# Mutating a nanobody against a hibiscus leucine-rich repeat protein

A proline, with a phenylalanine beside it, offers a nonpolar foothold in a site that also holds serines and aspartates. The site belongs to the target, a leucine-rich repeat-containing N-terminal plant-type domain-containing protein from Hibiscus trionum. The binder is a 123-residue nanobody.

Target sequence: MQLSAFLFLSTMAVCMENNDDPLFQLNDDVLGLIAFKSRIKDPFSYLDSWDEDDSSSCSWRFVRCNPFNGRVLEISLNGLGLSGKIGKGLQKLKYLKVLSLVHNDFNGSIDKLGSVRTYI

Starting nanobody: QVQLQESGGGLVQPGGSLRLSCAASGDIFRWLTPGWYRQAPGHQRELVAVKFGKKSSIYTESVKGRFTISRDNARKMVYLQMNSLKPEDTAVYYCNAAWGGFGVGDEDELAYWGQGTQVTVSS

All structures and effects described here are computational predictions, not measurements. Residues are numbered sequentially along each chain, without an antibody numbering scheme. Every mutation is in the binder, and each mutant is compared with the working design, the best so far.

## p.Thr33Leu/p.Phe52Tyr

The pair p.Thr33Leu/p.Phe52Tyr is expected to lower affinity sharply. Originally, Thr33 in CDR1 rests against target Ser59, and Phe52 in CDR2 against target Ser49 and Arg61. The mutant has no reliable binding position. Either larger side chain might crowd the interface, but their effects cannot be separated.

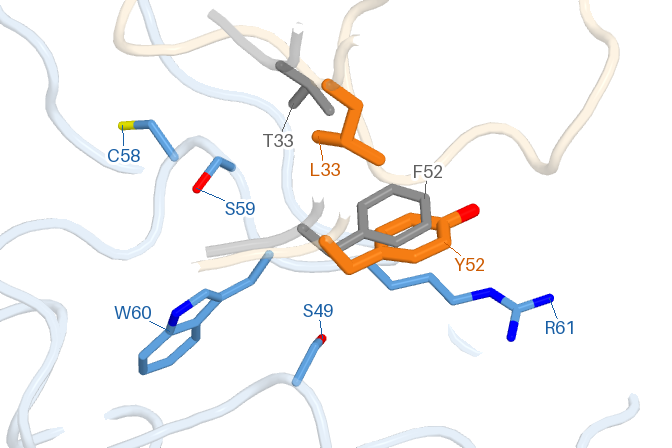
The p.Thr33Leu/p.Phe52Tyr mutations near target Ser49, Ser59 and Arg61, with old side chains gray, new ones orange and target residues blue. Throughout, dashed lines are the polar contacts of just the one model drawn; the discussion ignores those that don't recur across predictions.

## p.Trp31Phe

For p.Trp31Phe, the takeaway is that predicted binding improves. Tryptophan lies against target Ser56, Cys58, Pro67 and Gly70, and phenylalanine keeps all but the serine. The smaller ring probably fits this largely nonpolar patch more comfortably. Phe31 enters the working design.

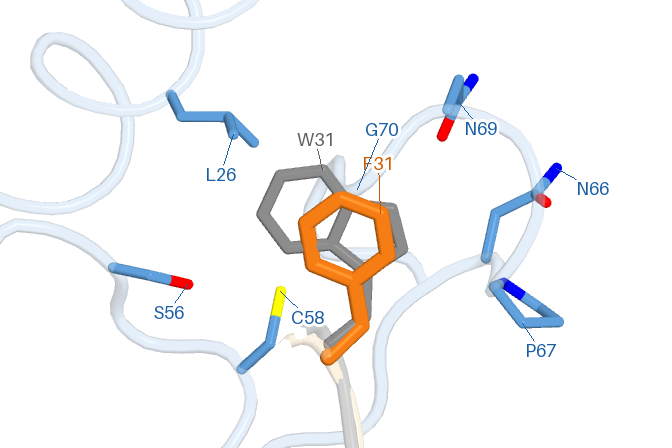
The p.Trp31Phe mutation beside target Ser56, Cys58, Pro67 and Gly70.

## p.Phe31Pro/p.Gly53Lys

With p.Phe31Pro/p.Gly53Lys introduced, computed affinity falls steeply, and the binder cannot be placed with confidence. Proline removes the ring that covers target Pro67. Lysine adds a long side chain where the Gly53 backbone hydrogen-bonds to target Ser59, an approach that may leave little room. Either could be responsible.

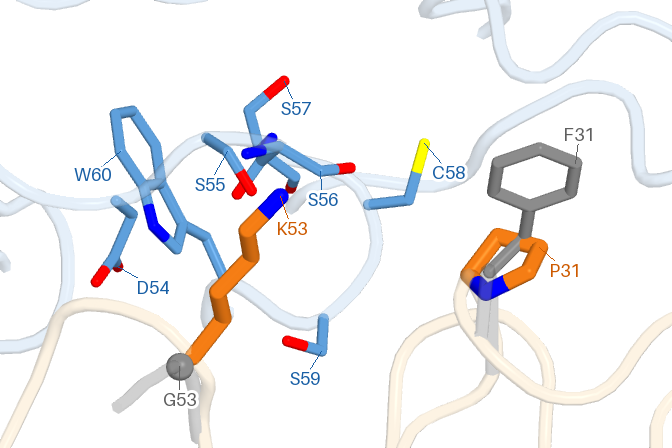
The p.Phe31Pro/p.Gly53Lys mutations laid onto the earlier pose, along target Asp54 to Trp60.

## p.Phe31Arg

Carrying p.Phe31Arg, the binder is predicted to bind far worse than the working design. No dependable complex emerges, and here position 31 alone is responsible. A flexible, charged side chain seems a poor substitute for a ring against target Cys58, Pro67 and Gly70.

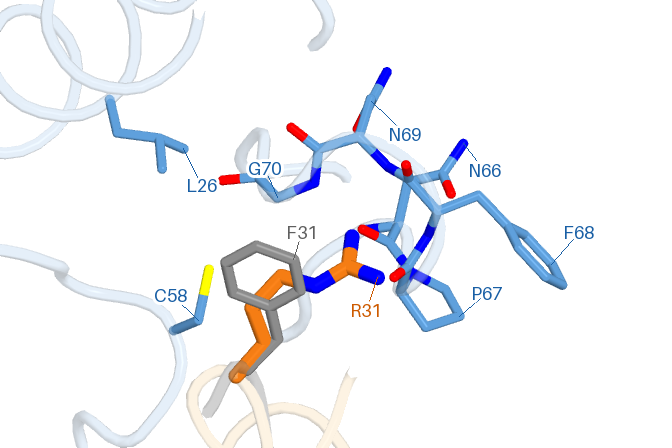
The p.Phe31Arg mutation superimposed on the earlier pose, near target Cys58, Pro67 and Gly70.

## p.Leu32Asp

The mutation p.Leu32Asp is expected to weaken binding greatly. Leu32 only grazes target Ser59, yet the mutant has no convincing bound arrangement. So slight a contact does not explain the loss; the leucine may instead support the shape of CDR1.

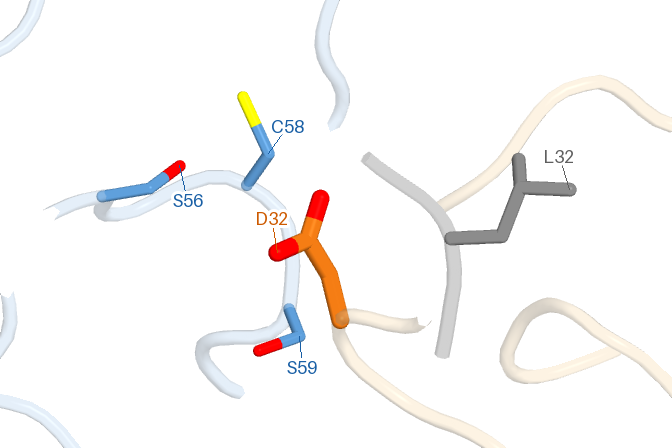
The p.Leu32Asp mutation laid onto the earlier pose, near target Ser56, Cys58 and Ser59.

## p.Phe52Val

The result for p.Phe52Val is that modelled binding deteriorates severely. Phenylalanine reaches target Ser49 and Arg61, whereas the valine mutant cannot be positioned reliably. A short, branched side chain probably cannot replace the flat surface that the ring offers the arginine.

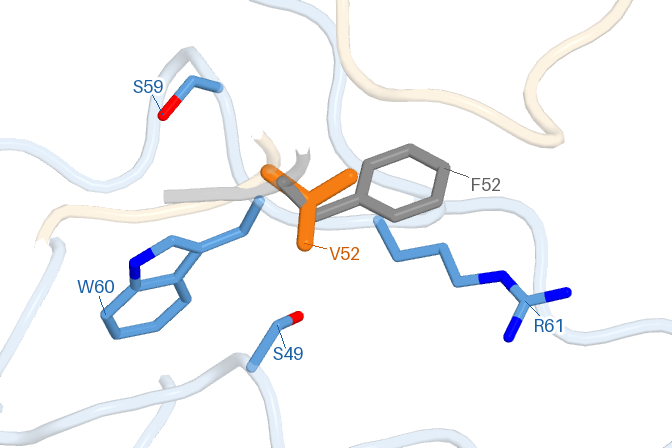
The p.Phe52Val mutation beside target Ser49, Trp60 and Arg61.

## p.Phe31Thr/p.Gly53Tyr/p.Gly100Ile

With p.Phe31Thr/p.Gly53Tyr/p.Gly100Ile in place, predicted affinity drops sharply, and the binding position becomes uncertain. The ring at 31 is lost while bulk replaces Gly53, bonded to target Ser59, and Gly100, which skims target Cys58, Val63 and Arg64. Lost packing and crowding are both plausible causes.

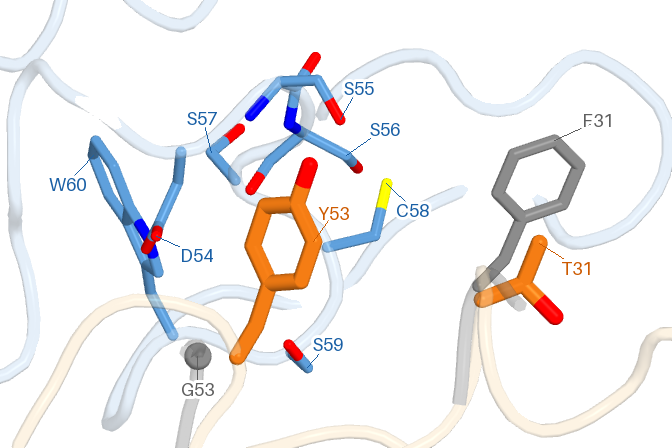
The p.Phe31Thr/p.Gly53Tyr mutations superimposed on the earlier pose, along target Asp54 to Trp60.

## p.Ile28Met/p.Ser56Gly

Carrying p.Ile28Met/p.Ser56Gly, the binder is predicted to bind better than the working design. There, Ile28 meets target Pro67; methionine also reaches Phe68, perhaps through its length and flexibility. Meanwhile, Gly56 retains little of the serine's contact with target Ser49, and binder Lys55 loses its salt bridge to target Asp53. Neither mutation can be credited alone, and both are kept.

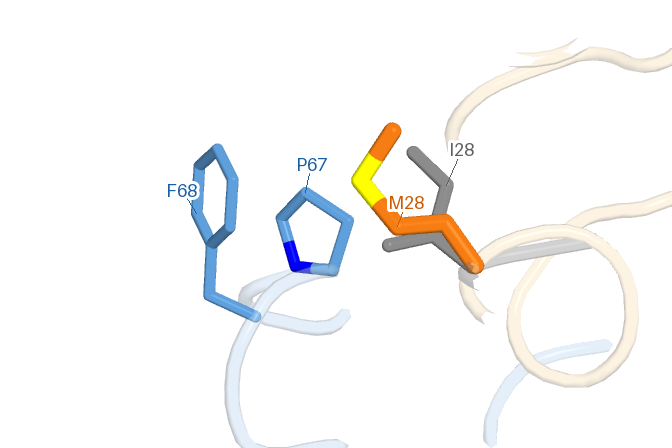
The p.Ile28Met mutation beside target Pro67 and Phe68.

## p.Met28Val/p.Phe31Leu

The pair p.Met28Val/p.Phe31Leu is expected to lower affinity. Val28 makes no lasting contact, giving up target Pro67 and Phe68. Phe31 now spans target Leu26, Cys58, Pro67 and Gly70, of which leucine keeps only Cys58. The smaller side chains appear to leave this patch poorly covered, although binder Lys54 gains packing against target Asp54.

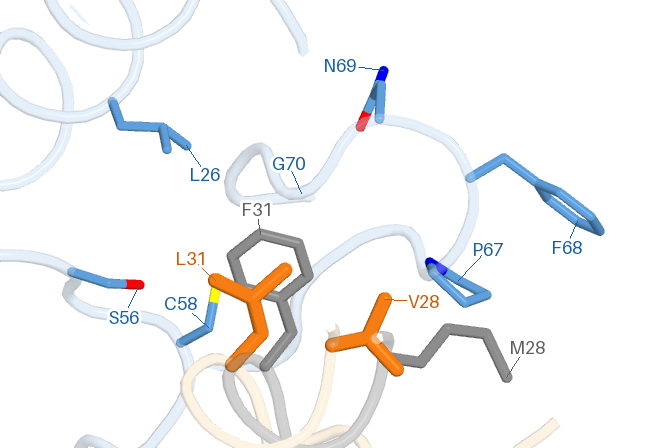
The p.Met28Val/p.Phe31Leu mutations near target Leu26, Cys58, Pro67 and Phe68.

## p.Phe31Lys/p.Lys55Arg/p.Gly101Pro

For p.Phe31Lys/p.Lys55Arg/p.Gly101Pro, computed binding deteriorates greatly, with no trustworthy complex. Lys31 brings charge to the nonpolar patch, and Arg55 alters the side chain that pairs with target Asp51. Proline, lacking an amide hydrogen, could disturb the backbone hydrogen bond between Gly101 and target Phe62. The share of each is unknown.

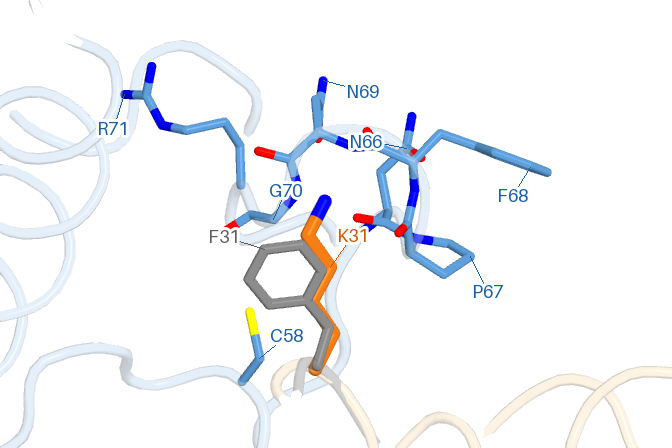
The p.Phe31Lys mutation laid onto the earlier pose, near target Cys58, Pro67 and Gly70.

## p.Trp99Ile/p.Glu107Pro

With p.Trp99Ile/p.Glu107Pro introduced into CDR3, predicted affinity rises. Trp99 lies against target Pro67 and hydrogen-bonds through its backbone to target Arg64, while isoleucine merely brushes Arg64 and Cys65. Position 107 has no persistent contact before or after. Binder Lys54 gains packing against target Asp54, but the contacts do not readily explain the improvement. Both mutations are carried forward.

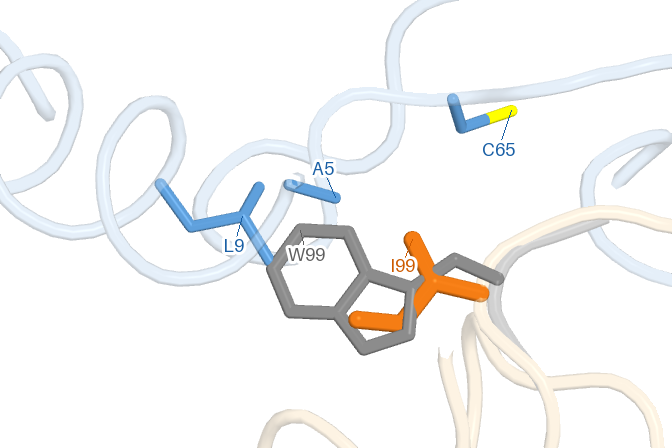
The p.Trp99Ile mutation, with the old binder laid onto the new pose, near target Ala5, Leu9 and Cys65.

## p.Phe31Val/p.Leu32Ile

Bearing p.Phe31Val/p.Leu32Ile, the binder is modelled to bind worse than the working design. Valine keeps target Cys58 and Pro67 but loses Leu26, Asn69 and Gly70, and Ile32 no longer grazes Pro67. Binder Met28 also parts from target Phe68, Thr33 from target Ser59, and Lys54 from the backbone of target Asp53. Together these losses suggest a loosened CDR1.

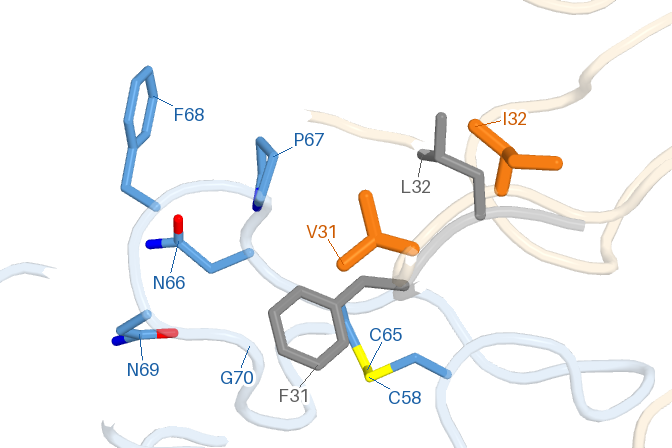
The p.Phe31Val/p.Leu32Ile mutations near target Cys58, Pro67, Asn69 and Gly70.

## p.Lys54Arg/p.Gly101Met/p.Glu109Ala

The combination p.Lys54Arg/p.Gly101Met/p.Glu109Ala is expected to raise affinity. Arg54 trades lysine's hydrogen bond to the backbone of target Asp53 for packing against that residue, and keeps the contacts with target Asp54. Its broad, positive end plausibly suits these acids. Met101 retains the backbone bond to target Phe62 but not to Val63, and position 109 has no steady contact either way. All three are kept, their separate contributions unresolved.

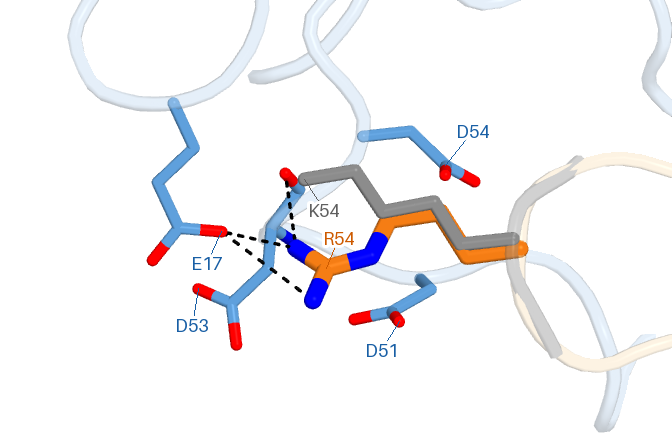
The p.Lys54Arg mutation beside target Asp51, Asp53 and Asp54.

## p.Met28Ile/p.Gly56Ser/p.Met101Gly

The takeaway for p.Met28Ile/p.Gly56Ser/p.Met101Gly, which restores three starting residues, is that predicted binding deteriorates. Ile28 still meets target Pro67 and Phe68, binder Ser56 and Phe52 settle against target Ser49, and Gly101 regains its backbone bond to target Val63. These contacts do not explain the decline, a reminder that added contacts need not improve a design.

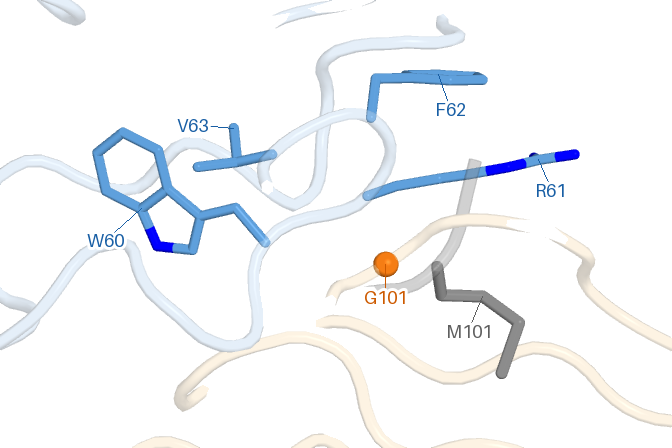
The p.Met101Gly mutation beside target Trp60, Arg61, Phe62 and Val63.

## p.Leu32Phe/p.Thr33Val/p.Arg54Asp

With p.Leu32Phe/p.Thr33Val/p.Arg54Asp introduced, computed affinity falls steeply. Phe32 and Val33 keep their predecessors' contacts, but the new aspartate puts a negative charge next to target Asp54. The binder shifts, and its Ile99 loses packing against target Pro67. Charge repulsion is a likely contributor, though it is not tested alone.

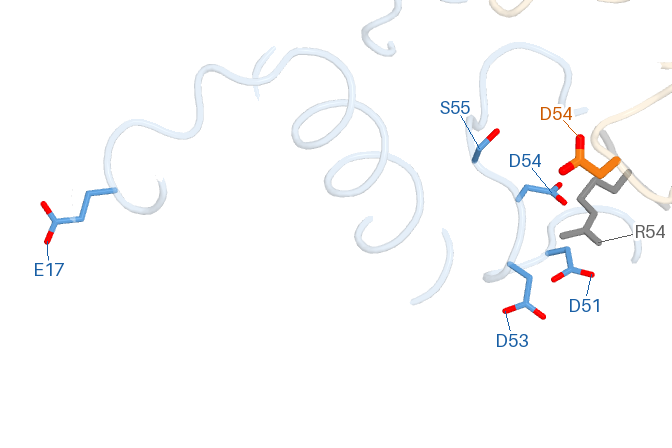
The p.Arg54Asp mutation near target Asp51, Asp53 and Asp54.

## p.Leu32Ser

Carrying p.Leu32Ser, the binder is predicted to bind far worse than the working design. Locally, only a glancing contact with target Pro67 disappears. However, binder Thr33 leaves target Ser59, and the backbone bond to target Phe62 passes from Met101 to Phe102. These wider changes again suggest that leucine helps position the loops.

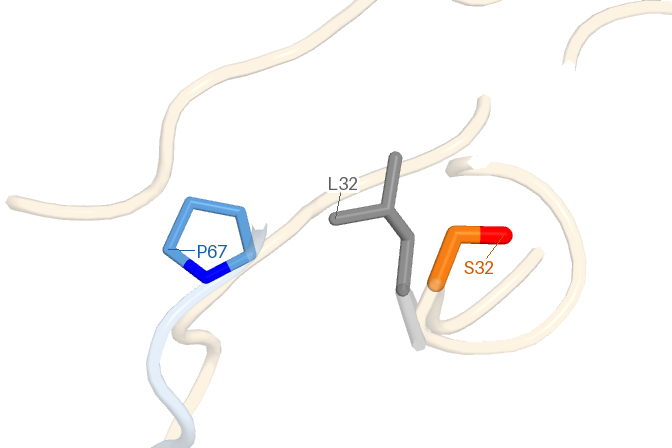
The p.Leu32Ser mutation near target Pro67.

## The final design and what the target favors

The best design combines p.Ile28Met/p.Trp31Phe/p.Lys54Arg/p.Ser56Gly/p.Trp99Ile/p.Gly101Met/p.Glu107Pro/p.Glu109Ala. It is predicted to bind far better than the starting nanobody, with a confidently modelled interface.

Final sequence: QVQLQESGGGLVQPGGSLRLSCAASGDMFRFLTPGWYRQAPGHQRELVAVKFGRKGSIYTESVKGRFTISRDNARKMVYLQMNSLKPEDTAVYYCNAAIGMFGVGDPDALAYWGQGTQVTVSS

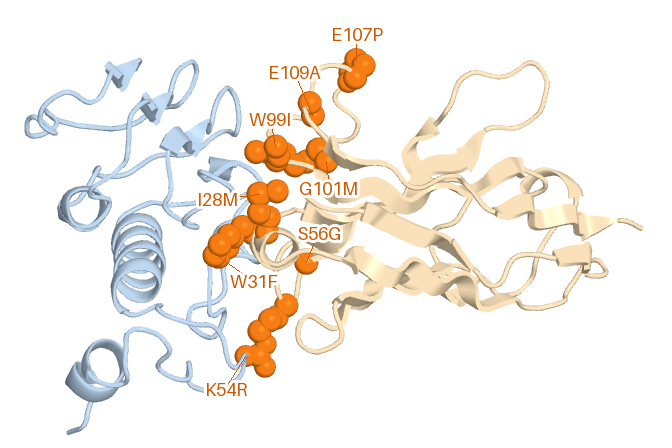
The final complex, with the target pale blue, the binder pale orange and side chains that differ from the start as orange spheres.

The predictions favor nonpolar cover around target Pro67. Phenylalanine is the best residue tried at binder position 31, with Met28 and Ile99 alongside. Aromatic rings also serve elsewhere: Phe52 lies against target Arg61, and Phe102, never mutated, meets target Phe62, Val63, Arg64, Glu74 and Ser76.

Opposite target Asp51, Asp53 and Asp54, the favored designs carry positive side chains at 54 and 55. They preserve the backbone hydrogen bonds from Gly53 to target Ser59 and from position 101 to target Phe62. They also keep Thr33 and, despite its slight contact, Leu32.

The clearest things to avoid are arginine at 31, small polar or acidic residues at 32, and valine at 52. Smaller side chains at 31, bulk at 53 and negative charge at 54 also look unfavorable, although that evidence comes only from combined mutations.